# Mutating a minibinder against a bacterial VOC domain-containing protein

The target was a VOC domain-containing protein from bacteria.

Target sequence: MIGYVTLGTNDLPRAAEFYDAIAEHFGVGRMMDFDTFIAWGAMGGAPGIAATQPFDEQPATVGNGTMVALQVDSPEKVKAVYDTAIAKGGKDEGAPGPRGDDGFYAGYFRDLDGNKLNVFCMTAPPSEG

Starting binder: SMVDLRELSVDDLHELLSMLREMRRESLRKAREHPKGRRDWRKLAAEFRNYMGEVEAELARRS

Modelled complex:
């Protein structure tokens, strides 16, 4: 359904350092690398992320209520991505941990431009037997 | 760490070319709709077009 998501930045080189480090956990790199637009992902894989500078002579802002959810396959990988985001200057918005009782495990952060993300996995839900 | 086009399959190169074509079309539409950003949108469209040329060249090298 989603092909890719574009996030705004006021400092594309610095945003690129952040997202390069995140992308390594997903085994992907830059598919596109232009002066005002960089995209991460792999052909035939999961949806990608892009970062771009705004073209309307206004600073990049964040959408109220917008969040990008990055899916991984274990709590260990949730923590690894979250720790990388924090180490690269991201802002904590909720440390990795279970959210409720249904196996949802997530950590929340903001990138260097204030865009909100989480990284999540589904832990061992009841077997469908 | 930029993707190396030589490592993509022919199918992946065609998918990338299709994606770039659509992104360029959208950038040109944005240029028409947004006078204040027109130059920037056209520059981005040109970057997509240039990258399409690189993908086309790689496909040609394989034929």
């Amino acid at each position: 359904m989603i092909g890719y998501v574009t996030l705004g930045t006021n400092d594309l080189p610095r945003a690129a350092e952040f997202y390069d480090a995140i992308a390594e956990h997903f085994g992907v790199g830059r598919m596109m690398d232009f002066d005002t637009f960089i995209a991460w992902g792999a052909m035939g894989g999961a949806p990608g992320i892009a970062a771009t500078q705004p073209f309307d002579e206004q600073p990049a802002t964040v959408g109220n209520g917008t969040m990008v959810a990055l899916q991984v396959d274990s709590p260990e990988k949730v923590k690894a991505v979250y720790d990388t985001a924090i180490a690269k200057g991201g802002k904590d918005e909720g440390a990795p941990g279970p959210r409720g009782d249904d196996g949802f495990y997530a950590g929340y952060f903001r990138d260097l431009d204030g865009n909100k993300l989480n990284v999540f996995c589904m832990t061992a839900p009841p077997s469908e037997g | 760490s930029m993707v190396d086009l030589r490592e993509l399959s022919v199918d992946d190169l065609h998918e990338l070319l299709s994606m770039l074509r659509e992104m360029r079309r959208e950038s040109l539409r944005k240029a028409r709709e947004h006078p204040k950003g027109r130059r920037d949108w056209r520059k981005l469209a040109a970057e997509f077009r240039n990258y399409m040329g690189e993908v086309e060249a790689e496909l040609a090298r394989r034929s």

All structures and binding effects here are computed estimates, not laboratory measurements.

## 1. L8I, G37H, E47V

This design was predicted to bind far more weakly than its parent sequence, the starting binder, and yielded no reliable complex. Binder Glu47, in the second helix, had lain against target Phe34 and hydrogen-bonded to the backbone of target Asp35. Valine cannot make that bond, though the other mutations may also have mattered.

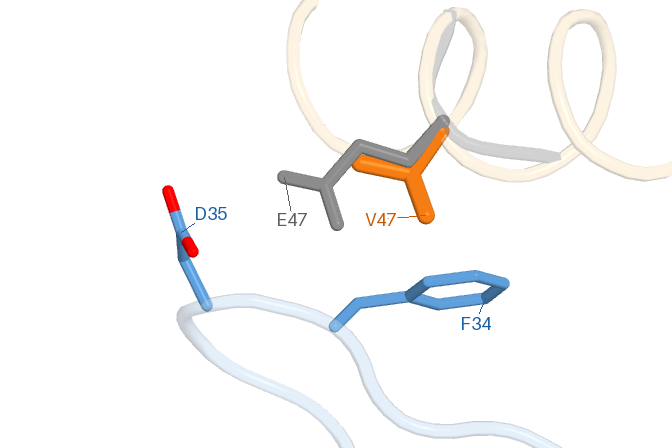
E47V near target Phe34 and Asp35, overlaid on the parent's pose, with the old side chain gray, the new one orange and target residues blue. These views use one predicted model apiece and draw its polar contacts as dashes; some don't hold up in repeat predictions, and the text doesn't count them.

## 2. L16F, K43E, F48Y

Predicted binding was much weaker, with no dependable pose. Binder Leu16, in the first helix, had rested on target Met31 and Met43, where a ring might crowd. K43E also replaced a salt bridge to target Asp35 with potential repulsion, while F48Y added a hydroxyl near target Phe34.

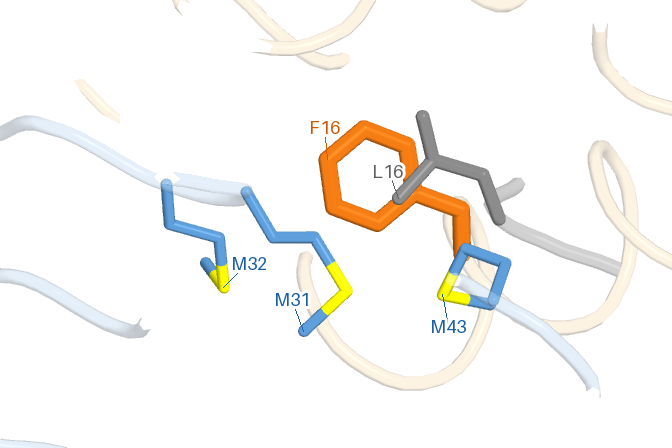
L16F with target Met31, Met32 and Met43.

## 3. L16Y, M19K, L44F, E47Q

This design, too, was predicted to bind far more weakly. Its placement was uncertain, but bulk may have contributed: rings replaced binder Leu16 and Leu44, the latter previously packed against target Phe37 and Phe55. M19K also put a charge near nonpolar target Met32.

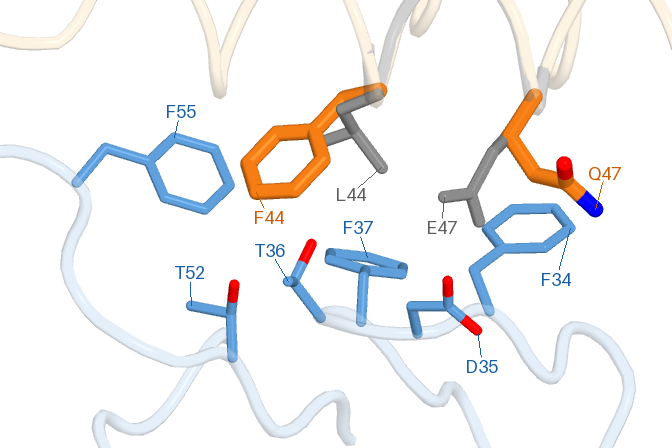
L44F and E47Q, overlaid on the parent's pose, near target Phe34, Asp35, Phe37 and Phe55.

## 4. V3R, K43Y

The pair weakened predicted binding and left the pose unresolved. Tyrosine could not preserve binder Lys43's salt bridge, and arginine brought positive charge to a position whose backbone had bonded to target Arg30.

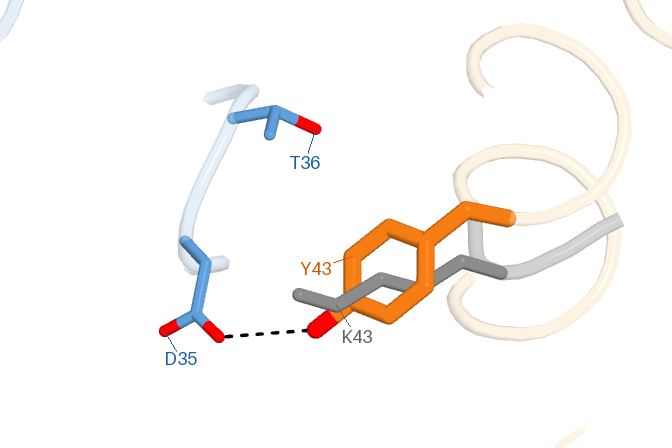
K43Y beside target Asp35 and Thr36.

## 5. K36A, E47D

This design was predicted to bind more tightly and became the parent sequence. Binder Asp47 still touched target Phe34, but lost both the hydrogen bond to target Asp35 and the close approach to its negative charge. Shortening the acid may have eased repulsion. Binder position 36 only grazed the target before and after.

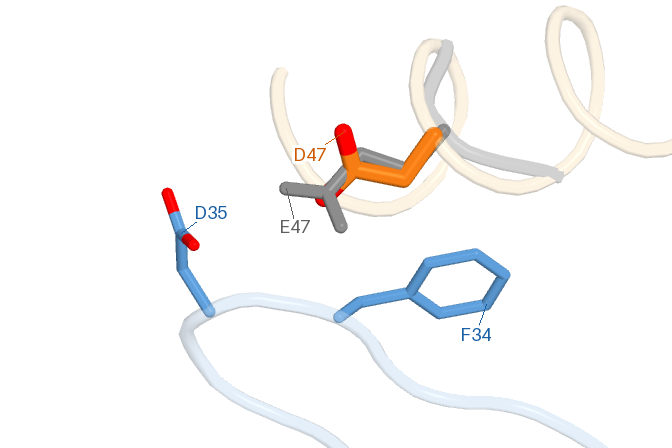
E47D beside target Phe34 and Asp35.

## 6. D40E, K43I

Much weaker binding was predicted, without a credible complex. D40E lengthened an acid lying against target Phe55, and K43I removed the charge that paired with target Asp35. Either could have been responsible.

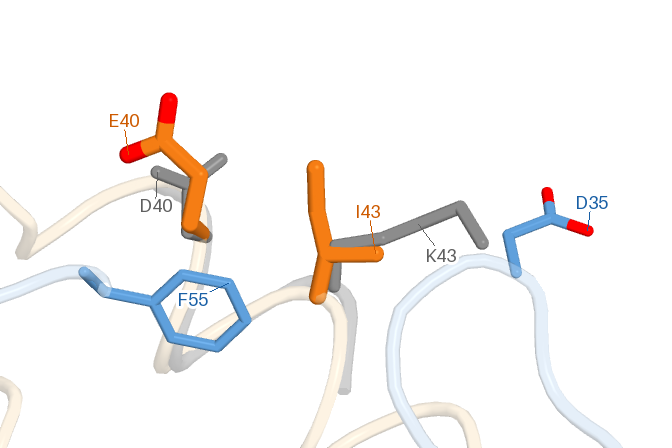
D40E and K43I with target Asp35 and Phe55.

## 7. V3A, D47E

The binder was predicted to hold far more weakly, and its position became uncertain. Restoring Glu47 may have revived the repulsion with target Asp35, while alanine offered less surface than binder Val3 had presented to target Met31.

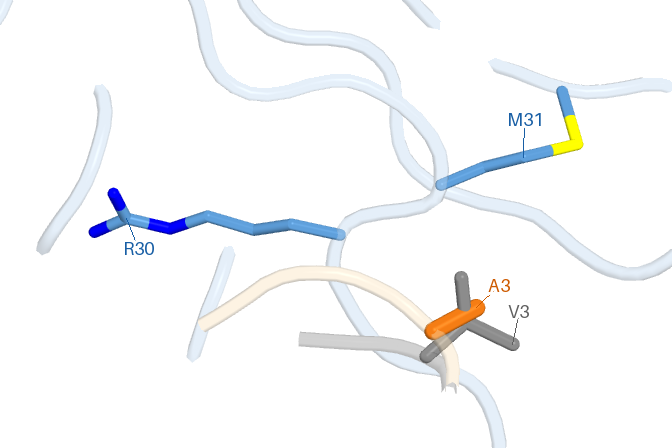
V3A near target Arg30 and Met31.

## 8. A36L, D40E, L44A

Predicted binding weakened sharply, leaving no trustworthy pose. Alanine probably could not fill the space binder Leu44 had occupied against target Phe37 and Phe55, although both accompanying mutations also lay near that phenylalanine at 55.

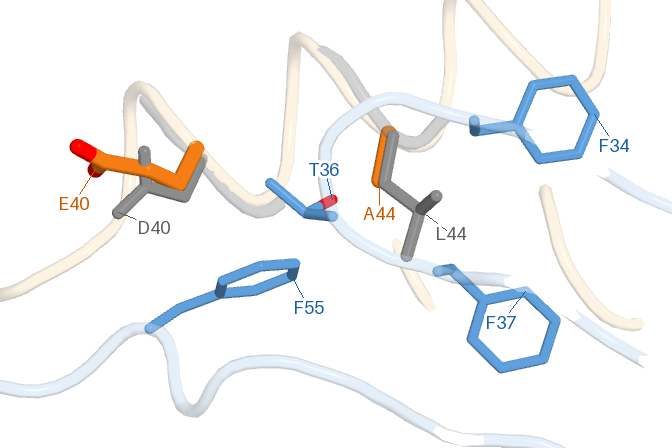
L44A and D40E with target Phe34, Phe37 and Phe55.

## 9. L8K, L16M, L44M

This combination was predicted to bind far more weakly. With no reliable complex, the cause was unclear. Flexible methionines may have fitted less well than the leucines, or lysine may have been unwelcome near target Met43.

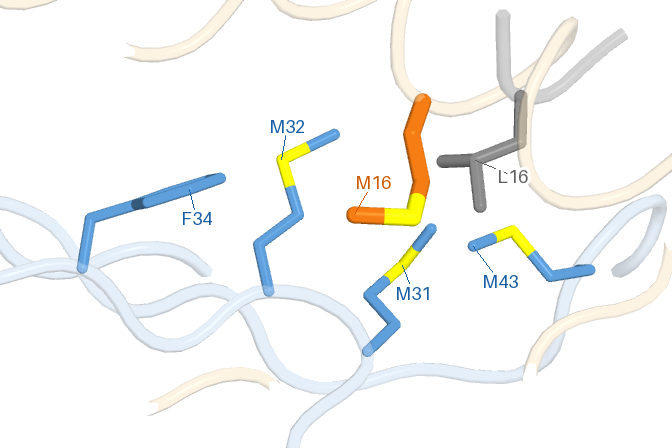
L16M among target Met31, Met32, Phe34 and Met43.

## 10. L8V, L16T, D40L, R49H

Tighter binding was predicted, making this the new parent sequence. Binder Thr16 gave up target Met31, kept Met43 and hydrogen-bonded to the backbone of Gly44. Binder Val8 sat more firmly on target Met43, and binder Leu40 reached target Gln53 and Glu57 as well as Phe55. Leucine plausibly suited that ring and neighboring acid better than aspartate. Position 49 made no lasting contact, and no mutation could be credited alone.

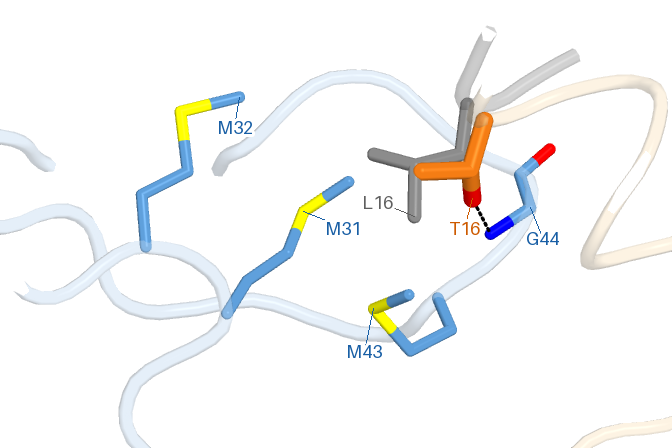
L16T with target Met31, Met32, Met43 and Gly44.

## 11. M2L, D12R, L20V, A36N

This design was predicted to bind more weakly. Binder Leu2 kept target Arg30 but lost Met32 and Asp33, and the shorter binder Val20 only brushed Met32. Poorer coverage of that strand may have outweighed a new hydrogen bond from binder Arg12 to the target's Gly44 backbone.

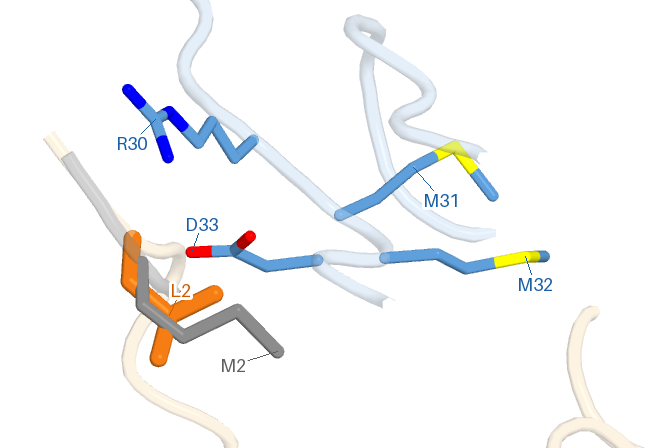
M2L beside target Arg30, Met31, Met32 and Asp33.

## 12. M19L, E54D, V55I

These mutations tightened predicted binding and were carried forward. The contacts did not explain why. Binder Met19 had touched target Met31, Met32, Ala46 and Pro47, whereas Leu19 retained only Pro47. Binder Ile55 skimmed target Met43, and Asp54 had no steady partner.

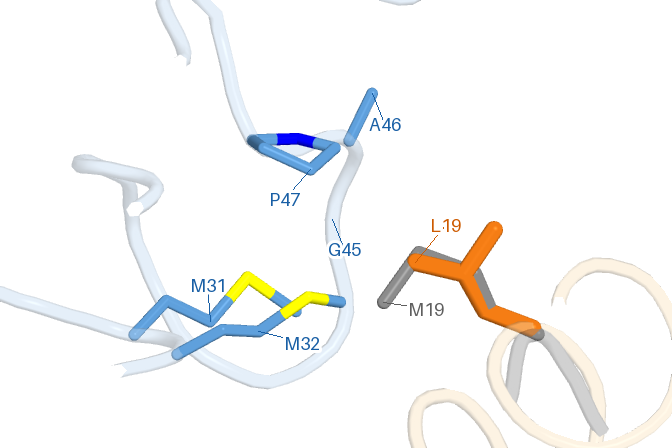
M19L near target Met31, Met32, Ala46 and Pro47.

## 13. V3P, H34E

The pair was predicted to bind more tightly and joined the parent sequence. Binder Pro3 added target Met31 to its contact with Met43, although the backbone hydrogen bonds from binder positions 1 and 3 to target Arg30 disappeared. Proline's ring may have stiffened the N-terminal loop against the methionines. Binder Glu34 made no persistent contact, but an indirect effect remained possible.

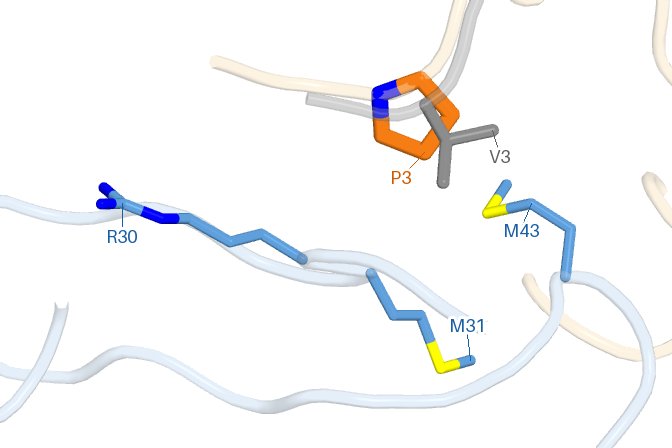
V3P with target Arg30, Met31 and Met43.

## 14. T16F, M23F

Predicted binding became far weaker. Binder Phe16 reached target Met31 and Met32 but lost the hydrogen bond to Gly44. Binder Phe23 kept target Tyr4 and Met32 while trading Phe37 for Pro47. The rings may have displaced the first helix, since binder Asp12 and Glu15 also lost contacts.

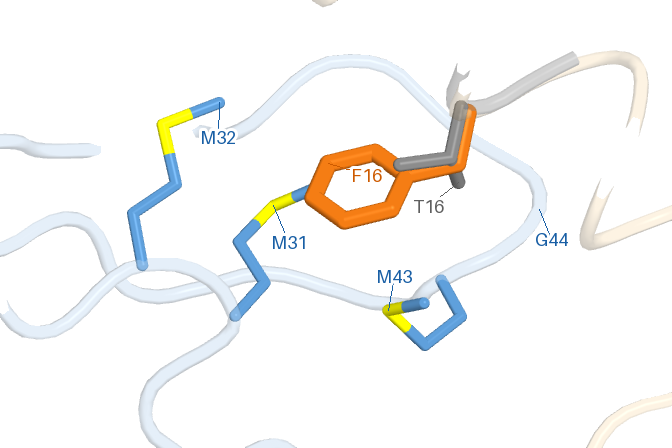
T16F among target Met31, Met32, Met43 and Gly44.

## 15. L19F, F48D

This design was predicted to bind about as tightly as the parent sequence, which was retained. Binder Phe19 spread from target Pro47 onto Tyr4, Met31, Gly45 and Ala46, while binder Asp48 largely abandoned the packing against target Phe34. A gain and a loss may have cancelled, or neither mattered much.

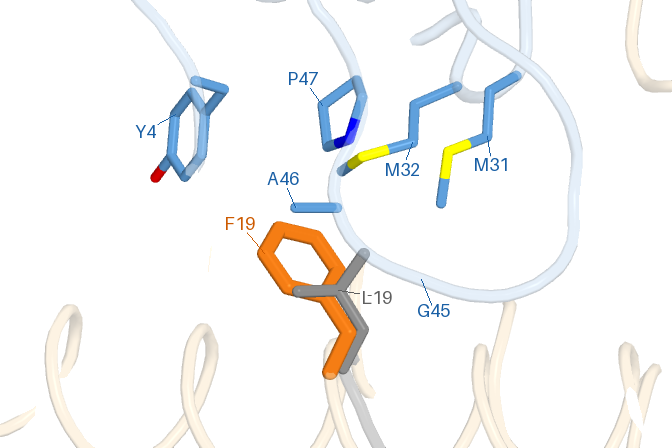
L19F with target Tyr4, Met31, Gly45, Ala46 and Pro47.

## 16. T16F, Y51L

Far weaker binding was predicted. Binder Phe16 again gave up the bond to target Gly44. Binder Leu51 still touched target Phe34, but lacked the hydroxyl with which tyrosine had bonded to the Met31 backbone. Nonpolar contact apparently did not compensate for these polar anchors.

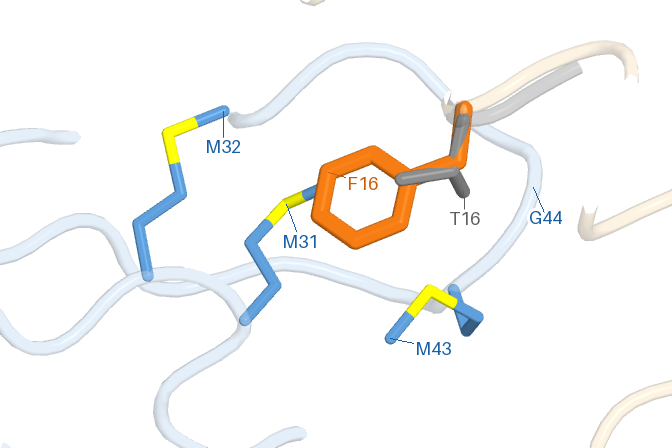
T16F near target Met31, Met32, Met43 and Gly44.

## 17. E15R, M23A

This design was predicted to bind much more weakly. Binder Arg15 touched target Gly44 just as glutamate had. Binder Ala23, however, lost target Met32 and Phe37 and scarcely reached Tyr4, making an unfilled hydrophobic space the likelier cause.

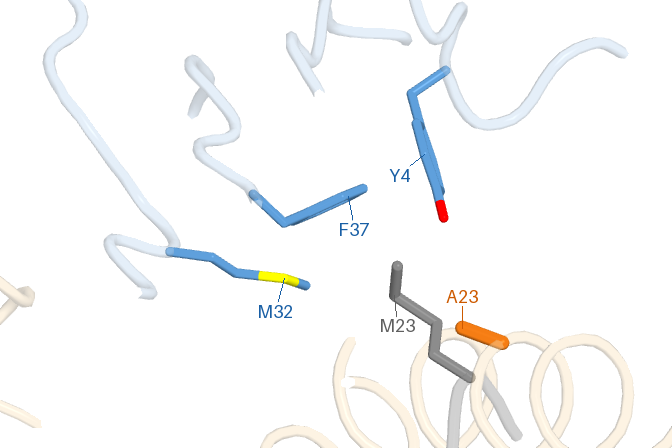
M23A with target Tyr4, Met32 and Phe37.

## What the predictions favor

Design 13 was the best overall, with a confidently modelled interface and far tighter predicted binding than the starting binder.

Final binder: SMPDLREVSVDDLHETLSLLREMRRESLRKAREEPAGRRLWRKLAADFHNYMGDIEAELARRS

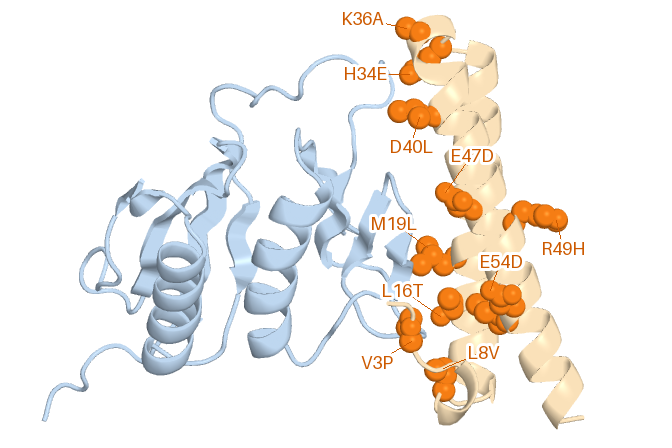
The final complex, with the target pale blue, the binder pale orange and side chains differing from the start as orange spheres.

Because mutations always came in groups, preferences at single positions are inferences.

The predictions favor covering the target's Met31, Met32 and Met43 with nonpolar side chains: binder Met2, Pro3, Val8 and Leu20. Binder Met23 spans target Tyr4, Met32 and Phe37, and designs with alanine or phenylalanine there fared poorly. Position 16 appears to suit a small hydrogen-bonding residue that reaches the target's Gly44 backbone; every design with a ring there was predicted to bind far more weakly. Position 19 seems more tolerant.

On the second helix, the predictions favor binder Leu40, Trp41 and Leu44 against target Phe55, with Leu44 also meeting Phe34 and Phe37. Binder Tyr51 supplies both packing on target Phe34 and a hydrogen bond to the Met31 backbone. Positive charges at binder Lys43 and Arg39 pair with target Asp35 and Glu57, respectively, while position 47 seems best kept short, as aspartate.

The changes to avoid, on these predictions, are removing Lys43's charge, replacing Leu44 or Met23, putting bulk at position 16 and extending an acid toward target Asp35.